Substitutions in a minibinder against SecB

The target was the preprotein translocase subunit SecB from Methanimicrococcus.

Target sequence: MFKKCRLLNHSLRRLEYEYNPVAGAVNMQIKTGTNVKVPIGDLSKPCILEYMIEINSDDGSLNLKCISVFQFKVDGNSNDYDVEDLRKHVTENASPIAYKKMSDIVKTITGYSNSNPFNLPTYQMIMKGQNGTK

Starting binder sequence: NYSDDDFFSGSKGGKKDESVLRMQFSAEGFNQALAVKTMIKIVKENDFTKEELAEMIEHAEEMLSDALPEEKEEIAALKEYIEIVRAKQ

Modelled complex:
Amino acid sequence: MFKKCRLLNHSLRRLEYEYNPVAGAVNMQIKTGTNVKVPIGDLSKPCILEYMIEINSDDGSLNLKCISVFQFKVDGNSNDYDVEDLRKHVTENASPIAYKKMSDIVKTITGYSNSNPFNLPTYQMIMKGQNGTK
Amino acid sequence: NYSDDDFFSGSKGGKKDESVLRMQFSAEGFNQALAVKTMIKIVKENDFTKEELAEMIEHAEEMLSDALPEEKEEIAALKEYIEIVRAKQ
């Protein structure tokens, strides 16, 4: 039985940013991705979440890719757990925390380009707002 | 000892459980009026918890505080969005 995820560490691993402003409206894609590594048989060890955000406009005027590695402590009652259950728990419960941290990076970086920085939508808006396939 | 060590290593690209959202915005000055119109559509078409709706209002108020006064279209869209979110609470 797993309880909450507590953030232990955040390490920014990759940041690519290119901004060449153009007039008019552009279409853009916001892509997120997760990869999770969990301990086997020892819940006292941290879970590792690699989180990616990628923002690309169709015309190439804005390109941003940000990858961070997060460590989380997952509270629980037993070391006798299924690895896939723990991975799912981290994916569902740690990802919103990681997304918020990554959104703050995006806002900070784009704030160097414009007084009105780029504000990513909320985590739930990303997850529920998809208009296509996964 | 840890589970699988598959990562986003540049060459493979993000193939693990990706989420994709498409929006429009003005690339000059990051005017987000068009993106907010997409956010309005998403709020109208989906269900959210009370906590999620409250987060959306807080986020929209942050966007309002960041917007320049001359970004009238973005400001108006954000105000409309907030009213729609509040109506769902």

All structures and outcomes were computed, not measured, so every statement about binding is a prediction from a model of the interface.

Step 1. Binder tyrosine 2 was changed to isoleucine. This loop residue had rested against target Lys37, Val38, Pro39, Lys45 and Ile48 and hydrogen-bonded to the Pro46 backbone. Predicted binding was unchanged, and the starting design remained the incumbent, the best so far. Ile2 found no stable partner, and binder Asn1 and Ser3 lost their backbone pairing with the target, suggesting that this tip of the chain contributed little overall.

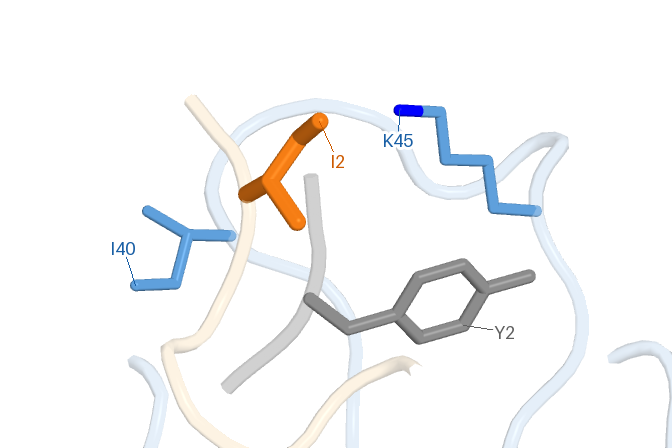
Tyrosine 2 to isoleucine near target Ile40 and Lys45, with the old binder laid onto the new pose, the old side chain gray, the new one orange and target residues blue. Throughout, dashed lines are the polar contacts of just the one model drawn; the text follows the consensus of the predictions, so the two can differ.

Step 2. Binder glutamate 28, a loop residue whose backbone bonded to that of target Val22, was changed to serine. The variant ranked level with the incumbent and was set aside. Ser28 made the same bond, and binder Arg22 gained contact with target Gln29. A contact made through the main chain probably had little need of the acidic side chain.

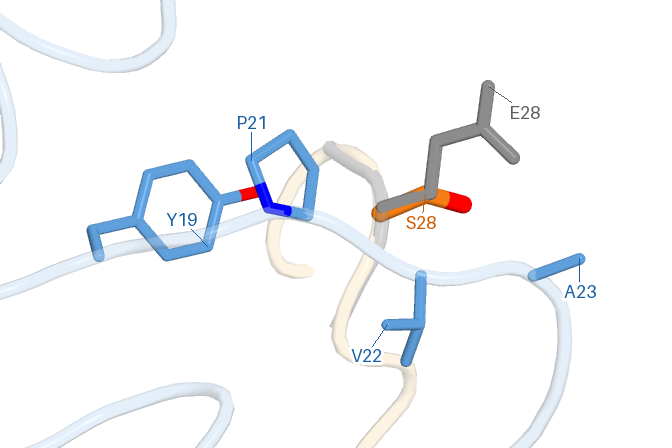
Glutamate 28 to serine, with target Tyr19, Pro21, Val22 and Ala23.

Step 3. In the binder's strand, serine 19 was changed to glutamate. The serine had paired with the backbone of target Thr32 and hydrogen-bonded to Gln130. Predicted affinity held steady, so serine stayed. Glu19 kept the pairing and exchanged the Gln130 bond for contact with target Met127, apparently an even trade.

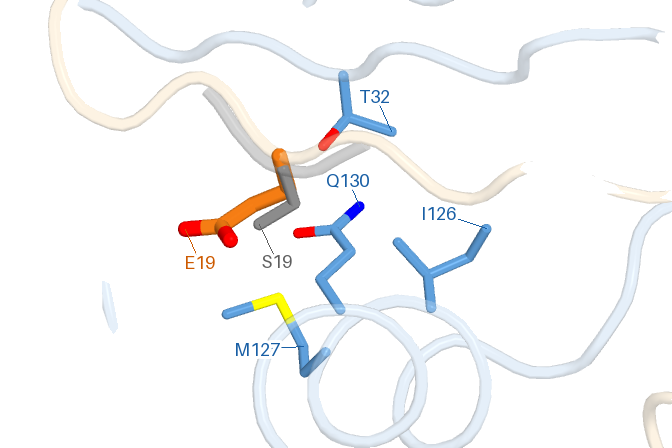
Serine 19 to glutamate, with target Thr32, Ile126, Met127 and Gln130.

Step 4. Two binder substitutions came together: glutamine 32 to leucine and glutamate 71 to valine. Gln32, in the first helix, had lain against target Phe118 and bonded to the Asn119 backbone, while loop residue Glu71 only grazed target Asn116. The pair ranked far lower and was dropped. Leu32 scarcely reached target Asn119, Val71 had no lasting contact, and the binder's second helix lost contacts with target Pro121 and Gln124. Leucine cannot replace an amide's hydrogen bond, a plausible cause, although neither substitution was tested alone.

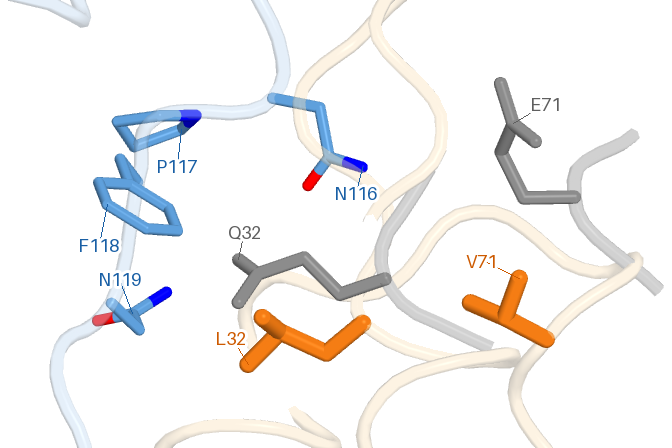
Glutamine 32 to leucine and glutamate 71 to valine, with target Asn116, Pro117, Phe118 and Asn119.

Step 5. This step changed binder serine 19 to proline, asparagine 31 to arginine and methionine 56 to arginine. Ser19 had bonded to target Thr32 and Gln130, loop residue Asn31 had brushed target Asn116, and Met56 in the second helix had touched target Met125. Predicted binding was greatly reduced, and the incumbent stood. The variant could not be placed reliably on the target, so any explanation is tentative. Proline lacks the backbone hydrogen used in strand pairing, and arginine at 56 would bring charge to a nonpolar contact.

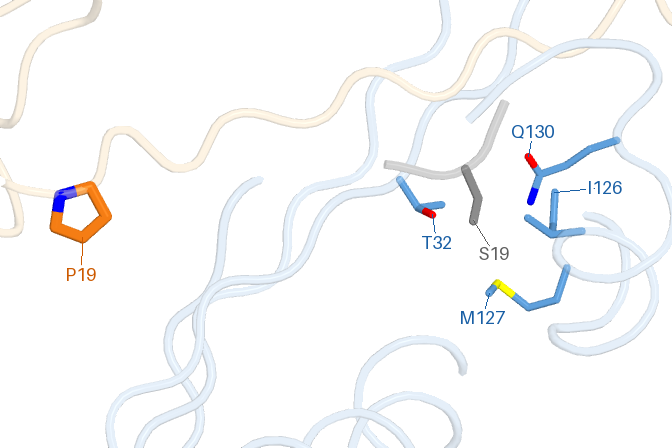
Serine 19 to proline, with the variant laid onto the earlier design's pose beside target Thr32, Ile126, Met127 and Gln130.

Step 6. Histidine 59 in the binder's second helix was changed to asparagine. The histidine had hydrogen-bonded to the backbone of target Leu120 and leaned on Pro121 and Thr122. The variant ranked higher and became the incumbent. Asn59 kept the Leu120 bond and the Thr122 contact. Elsewhere, binder Arg22 met target Gln29, while contacts with target Ile48 and Gln124 were lost. The smaller amide may have made the same bond with less crowding, but the contacts did not clearly explain the gain.

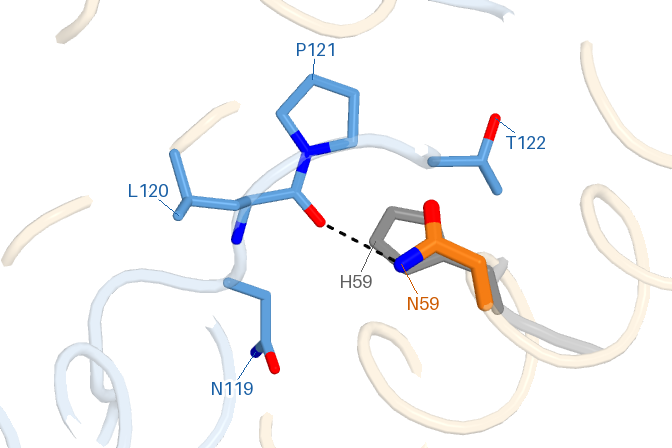
Histidine 59 to asparagine, with target Asn119, Leu120, Pro121 and Thr122.

Step 7. Binder glutamate 62, on the same helix, was changed to leucine. It had formed a salt bridge with target Lys107 while sitting near the like charge of Asp104. Predicted binding was about the same, and glutamate was retained. Leu62 only skimmed target Lys107 and Asn119. Losing an attraction and a repulsion together may have left little net change.

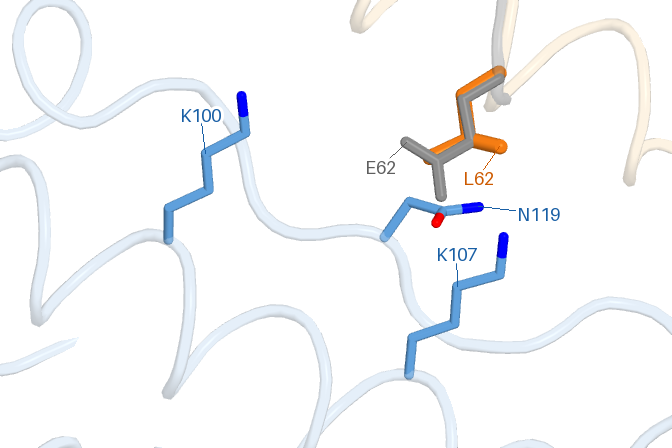
Glutamate 62 to leucine, with target Lys100, Lys107 and Asn119.

Step 8. Binder serine 26 was changed to phenylalanine, and methionine 56 to leucine. Ser26, in the loop after the strand, had hardly reached target Gly24 and Ala25, whereas Met56 lay against target Thr122 and Met125. The variant was predicted to bind more tightly, and both substitutions were carried forward. Phe26 covered target Gly24 and Ala25, and Leu56 kept the methionine's partners, although binder Arg22 lost its salt bridge to target Asp58. Small residues leave backbone exposed for a ring to lie on, which may explain the gain, but the leucine's share was not isolated.

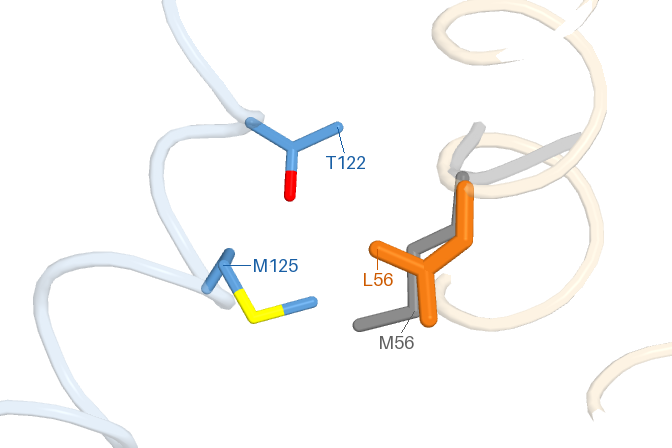
Methionine 56 to leucine, with target Thr122 and Met125.

Step 9. The binder substitutions were leucine 21 to phenylalanine and phenylalanine 48 to glutamine. Strand residue Leu21 had paired with the backbone of target Ile30 and nestled against Ile126 and Gly129. Loop residue Phe48 had rested on target Gln124 and Lys128. The variant was predicted to bind far more weakly and was discarded. No dependable pose emerged. A ring at 21 may have been too bulky, or glutamine at 48 may have removed useful nonpolar packing.

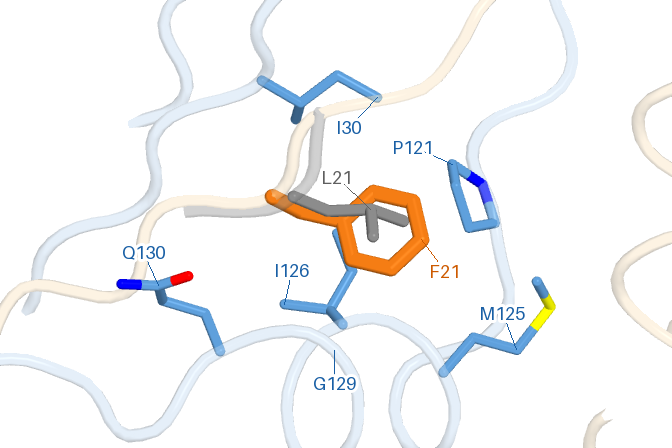
Leucine 21 to phenylalanine, with target Ile30, Pro121, Met125, Ile126, Gly129 and Gln130.

Step 10. Binder serine 3 was changed to threonine, alanine 27 to proline and methionine 39 to tyrosine. Ser3 had touched and hydrogen-bonded to target Val38. Loop residue Ala27 had touched target Val26 and bonded through its backbone to Tyr19, and Met39 in the first helix had met target Met125. Predicted binding improved, making this the incumbent. With those contacts preserved, Thr3 added target Ile40, Val83 and a hydrogen bond to Arg87, Pro27 added target Ser61, and Tyr39 added target Pro121. Each seemed to extend an existing fit, and proline may have stiffened the loop, but none could be credited alone.

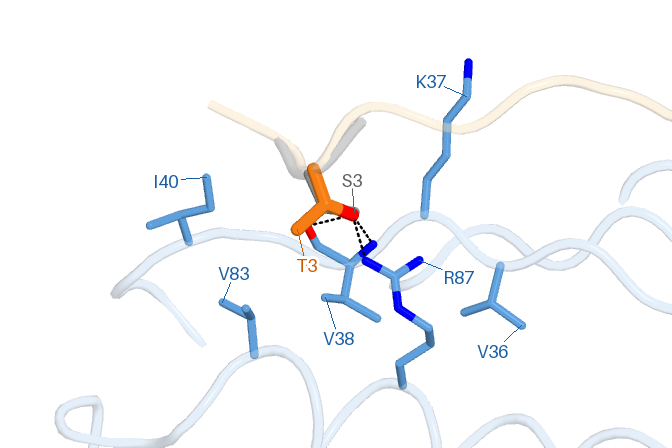
Serine 3 to threonine, with target Val36, Lys37, Val38, Ile40, Val83 and Arg87.

Step 11. This step changed binder leucine 21 to glutamate, phenylalanine 26 to tyrosine and glycine 29 to phenylalanine. Leu21 had engaged target Ile30, Ile126 and Gly129, Phe26 had covered target Gly24 and Ala25, and the loop backbone at Gly29 had bonded to target Tyr19 and Asn116. The combination was expected to reduce affinity sharply and was not kept. Glu21 lost its strand pairing and only grazed target Asn27 and Met28, Tyr26 brushed target Tyr19 and Val22, and the Phe29 backbone bonded to target Asn114. The strand appeared displaced, perhaps by charge at a nonpolar site or by bulk in a turn suited to glycine.

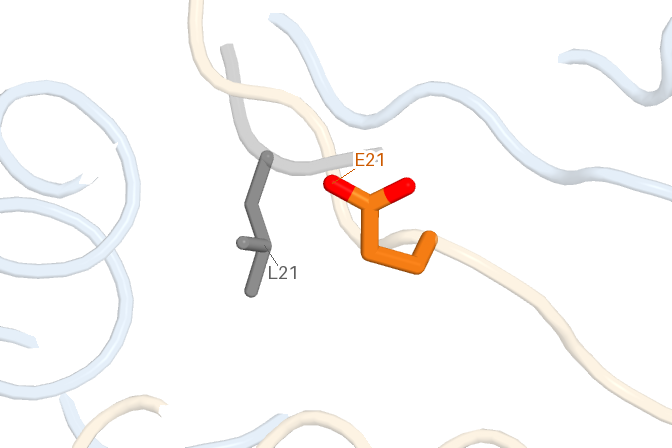
Leucine 21 to glutamate, with the old binder laid onto the new pose.

Step 12. Glutamate 52 in the binder's second helix was changed to aspartate. It had touched target Gln124 and formed a salt bridge with Lys128. The ranking hardly moved, and the incumbent stayed. Asp52, shorter by one carbon, still touched Gln124 but lost the bridge. That ion pair was probably worth little, as is common where water competes for the charges.

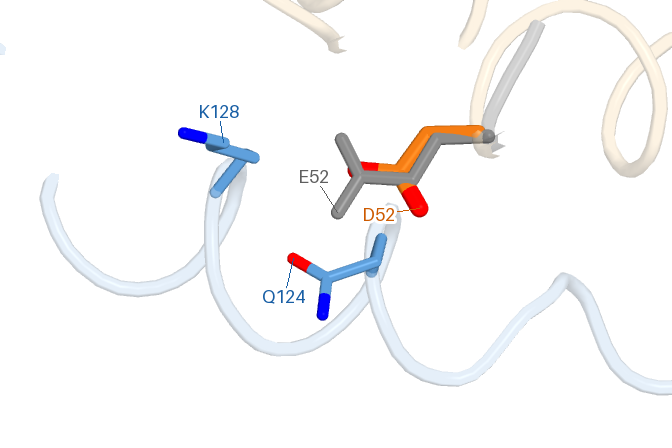
Glutamate 52 to aspartate, with target Gln124 and Lys128.

Step 13. Binder glutamate 55, which lay against target Thr122 from the same helix, was changed to glutamine. Predicted binding was unchanged, and the substitution was left behind. Gln55 made only glancing contact with Thr122, and binder Thr3 lost its bond to target Arg87. With no salt bridge to maintain, the charge at 55 seemed dispensable.

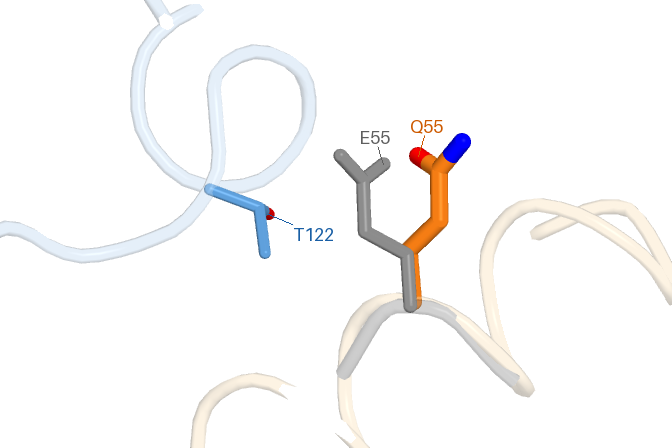
Glutamate 55 to glutamine, with target Thr122.

Step 14. Binder glutamate 52 to aspartate was tried again, now with leucine 68 to lysine. Glu52 had engaged target Gln124 and Lys128, while loop residue Leu68 only skimmed target Ser115 and Asn116. The pair ranked alongside the incumbent without replacing it. Asp52 again lost the salt bridge, and Lys68 just reached target Ser115. Read with step 12, this suggested that position 68 was peripheral enough to accept a charge.

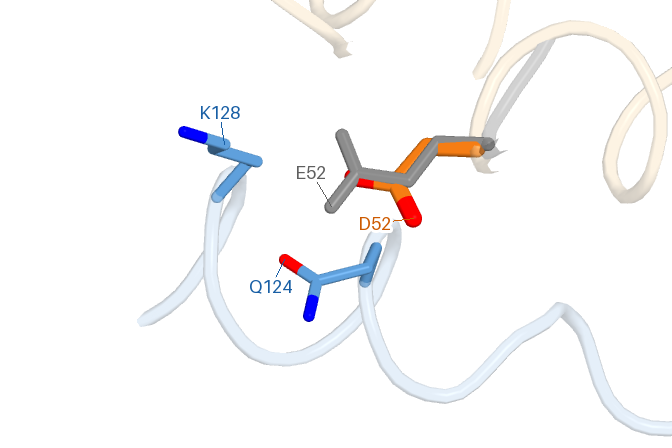
Glutamate 52 to aspartate, shown beside target Gln124 and Lys128.

Step 15. In the binder's strand, glutamine 24 was changed to lysine. The glutamine had run along target Val26 and Asn27 and hydrogen-bonded to the latter. Expected affinity was much the same, so glutamine remained. Lys24 lost the bond but touched both residues, its long aliphatic stem probably supplying similar packing.

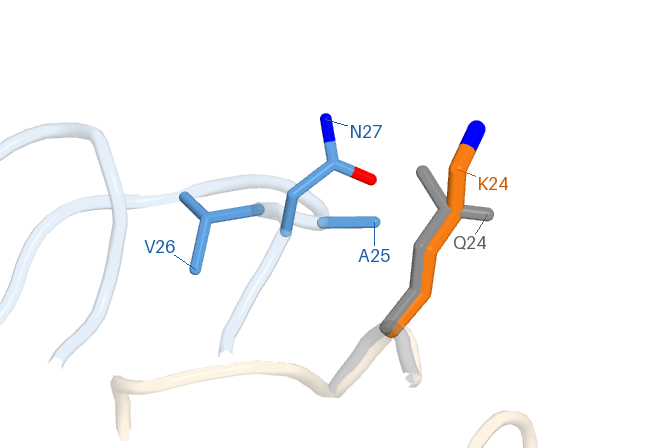
Glutamine 24 to lysine, with target Ala25, Val26 and Asn27.

Step 16. Binder glutamate 62, still in a salt bridge with target Lys107, was changed to threonine. The variant ranked about equal and was not adopted. Thr62 lay at the limit of contact with target Lys107 and Asn119. As with leucine in step 7, the bridge went without evident cost, implying that it offered little net benefit.

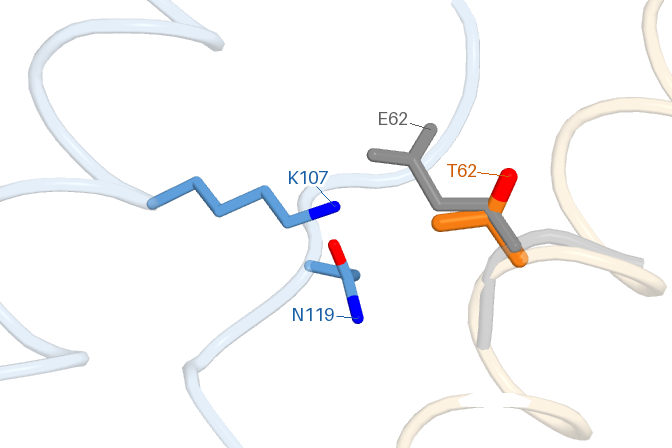
Glutamate 62 to threonine, with target Lys107 and Asn119.

Step 17. Binder tyrosine 2 was changed to lysine, and phenylalanine 30 to methionine. Tyr2 had held the contacts described in step 1. Loop residue Phe30 had sat among target Tyr19, Leu62, Thr110, Ser113, Asn114, Pro117 and Phe118, with a backbone bond to Asn116. Predicted binding was unchanged, and the incumbent was kept. Lys2 had no settled partner, and its neighbors lost their backbone bonds to the target. Met30 gave up target Leu62, Ser113 and Asn116 but kept the rest, suggesting that a flexible nonpolar chain could stand in for the ring. New bonds from binder Glu28 to target Val22 and binder Glu71 to target Asn116 may have offset the losses.

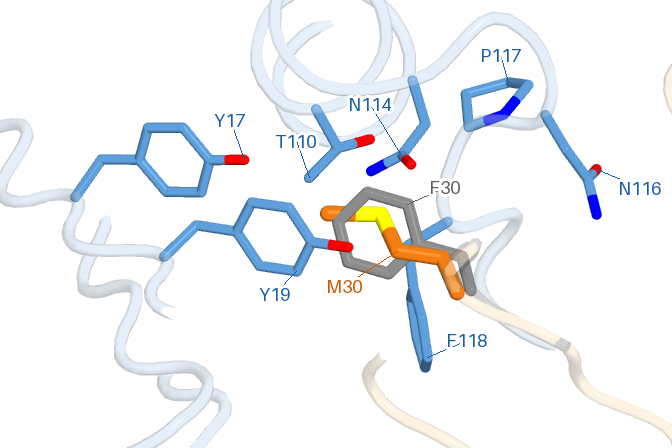
Phenylalanine 30 to methionine, with target Tyr17, Tyr19, Thr110, Asn114, Asn116, Pro117 and Phe118.

The best design was the incumbent from step 10, carrying the new residues Thr3, Phe26, Pro27, Tyr39, Leu56 and Asn59. It ranked far higher than the start, and its interface was predicted with confidence.

Final binder sequence: NYTDDDFFSGSKGGKKDESVLRMQFFPEGFNQALAVKTYIKIVKENDFTKEELAELIENAEEMLSDALPEEKEEIAALKEYIEIVRAKQ

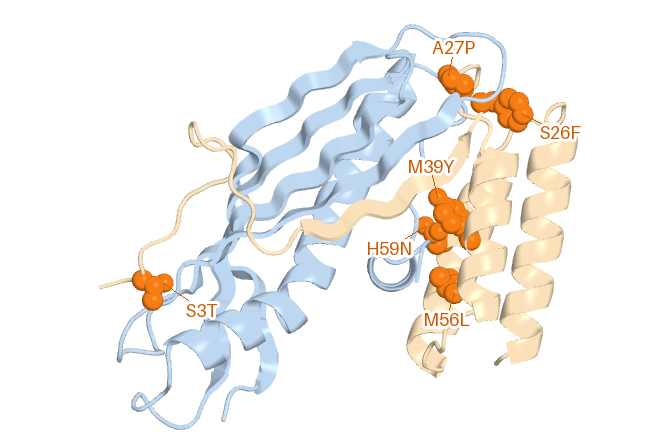
The whole final complex, with the target pale blue, the binder pale orange and side chains that differ from the start as orange spheres.

The predictions favored a binder strand whose positions 19, 21, 23 and 25 paired with the backbone of target Thr32, Ile30, Met28 and Val26, with nonpolar side chains at 21, 23 and 25. In the following binder loop they favored phenylalanine at 26 and proline at 27, alongside glycine at 29 and a large nonpolar residue at 30. On the binder's helices, the best design used amides at 32 and 59 to bond to the backbone of target Asn119 and Leu120. Binder Tyr39, Phe48 and Leu56 supplied aromatic or aliphatic cover for the target surface from Pro121 to Lys128.

The models were largely indifferent to the salt bridges from binder positions 52 and 62 and to the substitutions tried at 2, 24, 28, 55 and 68. They strongly disfavored combinations that put proline in the strand and charge at 56, replaced Leu21 with a ring or an acid, or removed the amide at 32. Each of those losses involved several substitutions, so the individual causes remained uncertain. Overall, the predictions favored preserving the central backbone hydrogen bonds while extending the packing around them.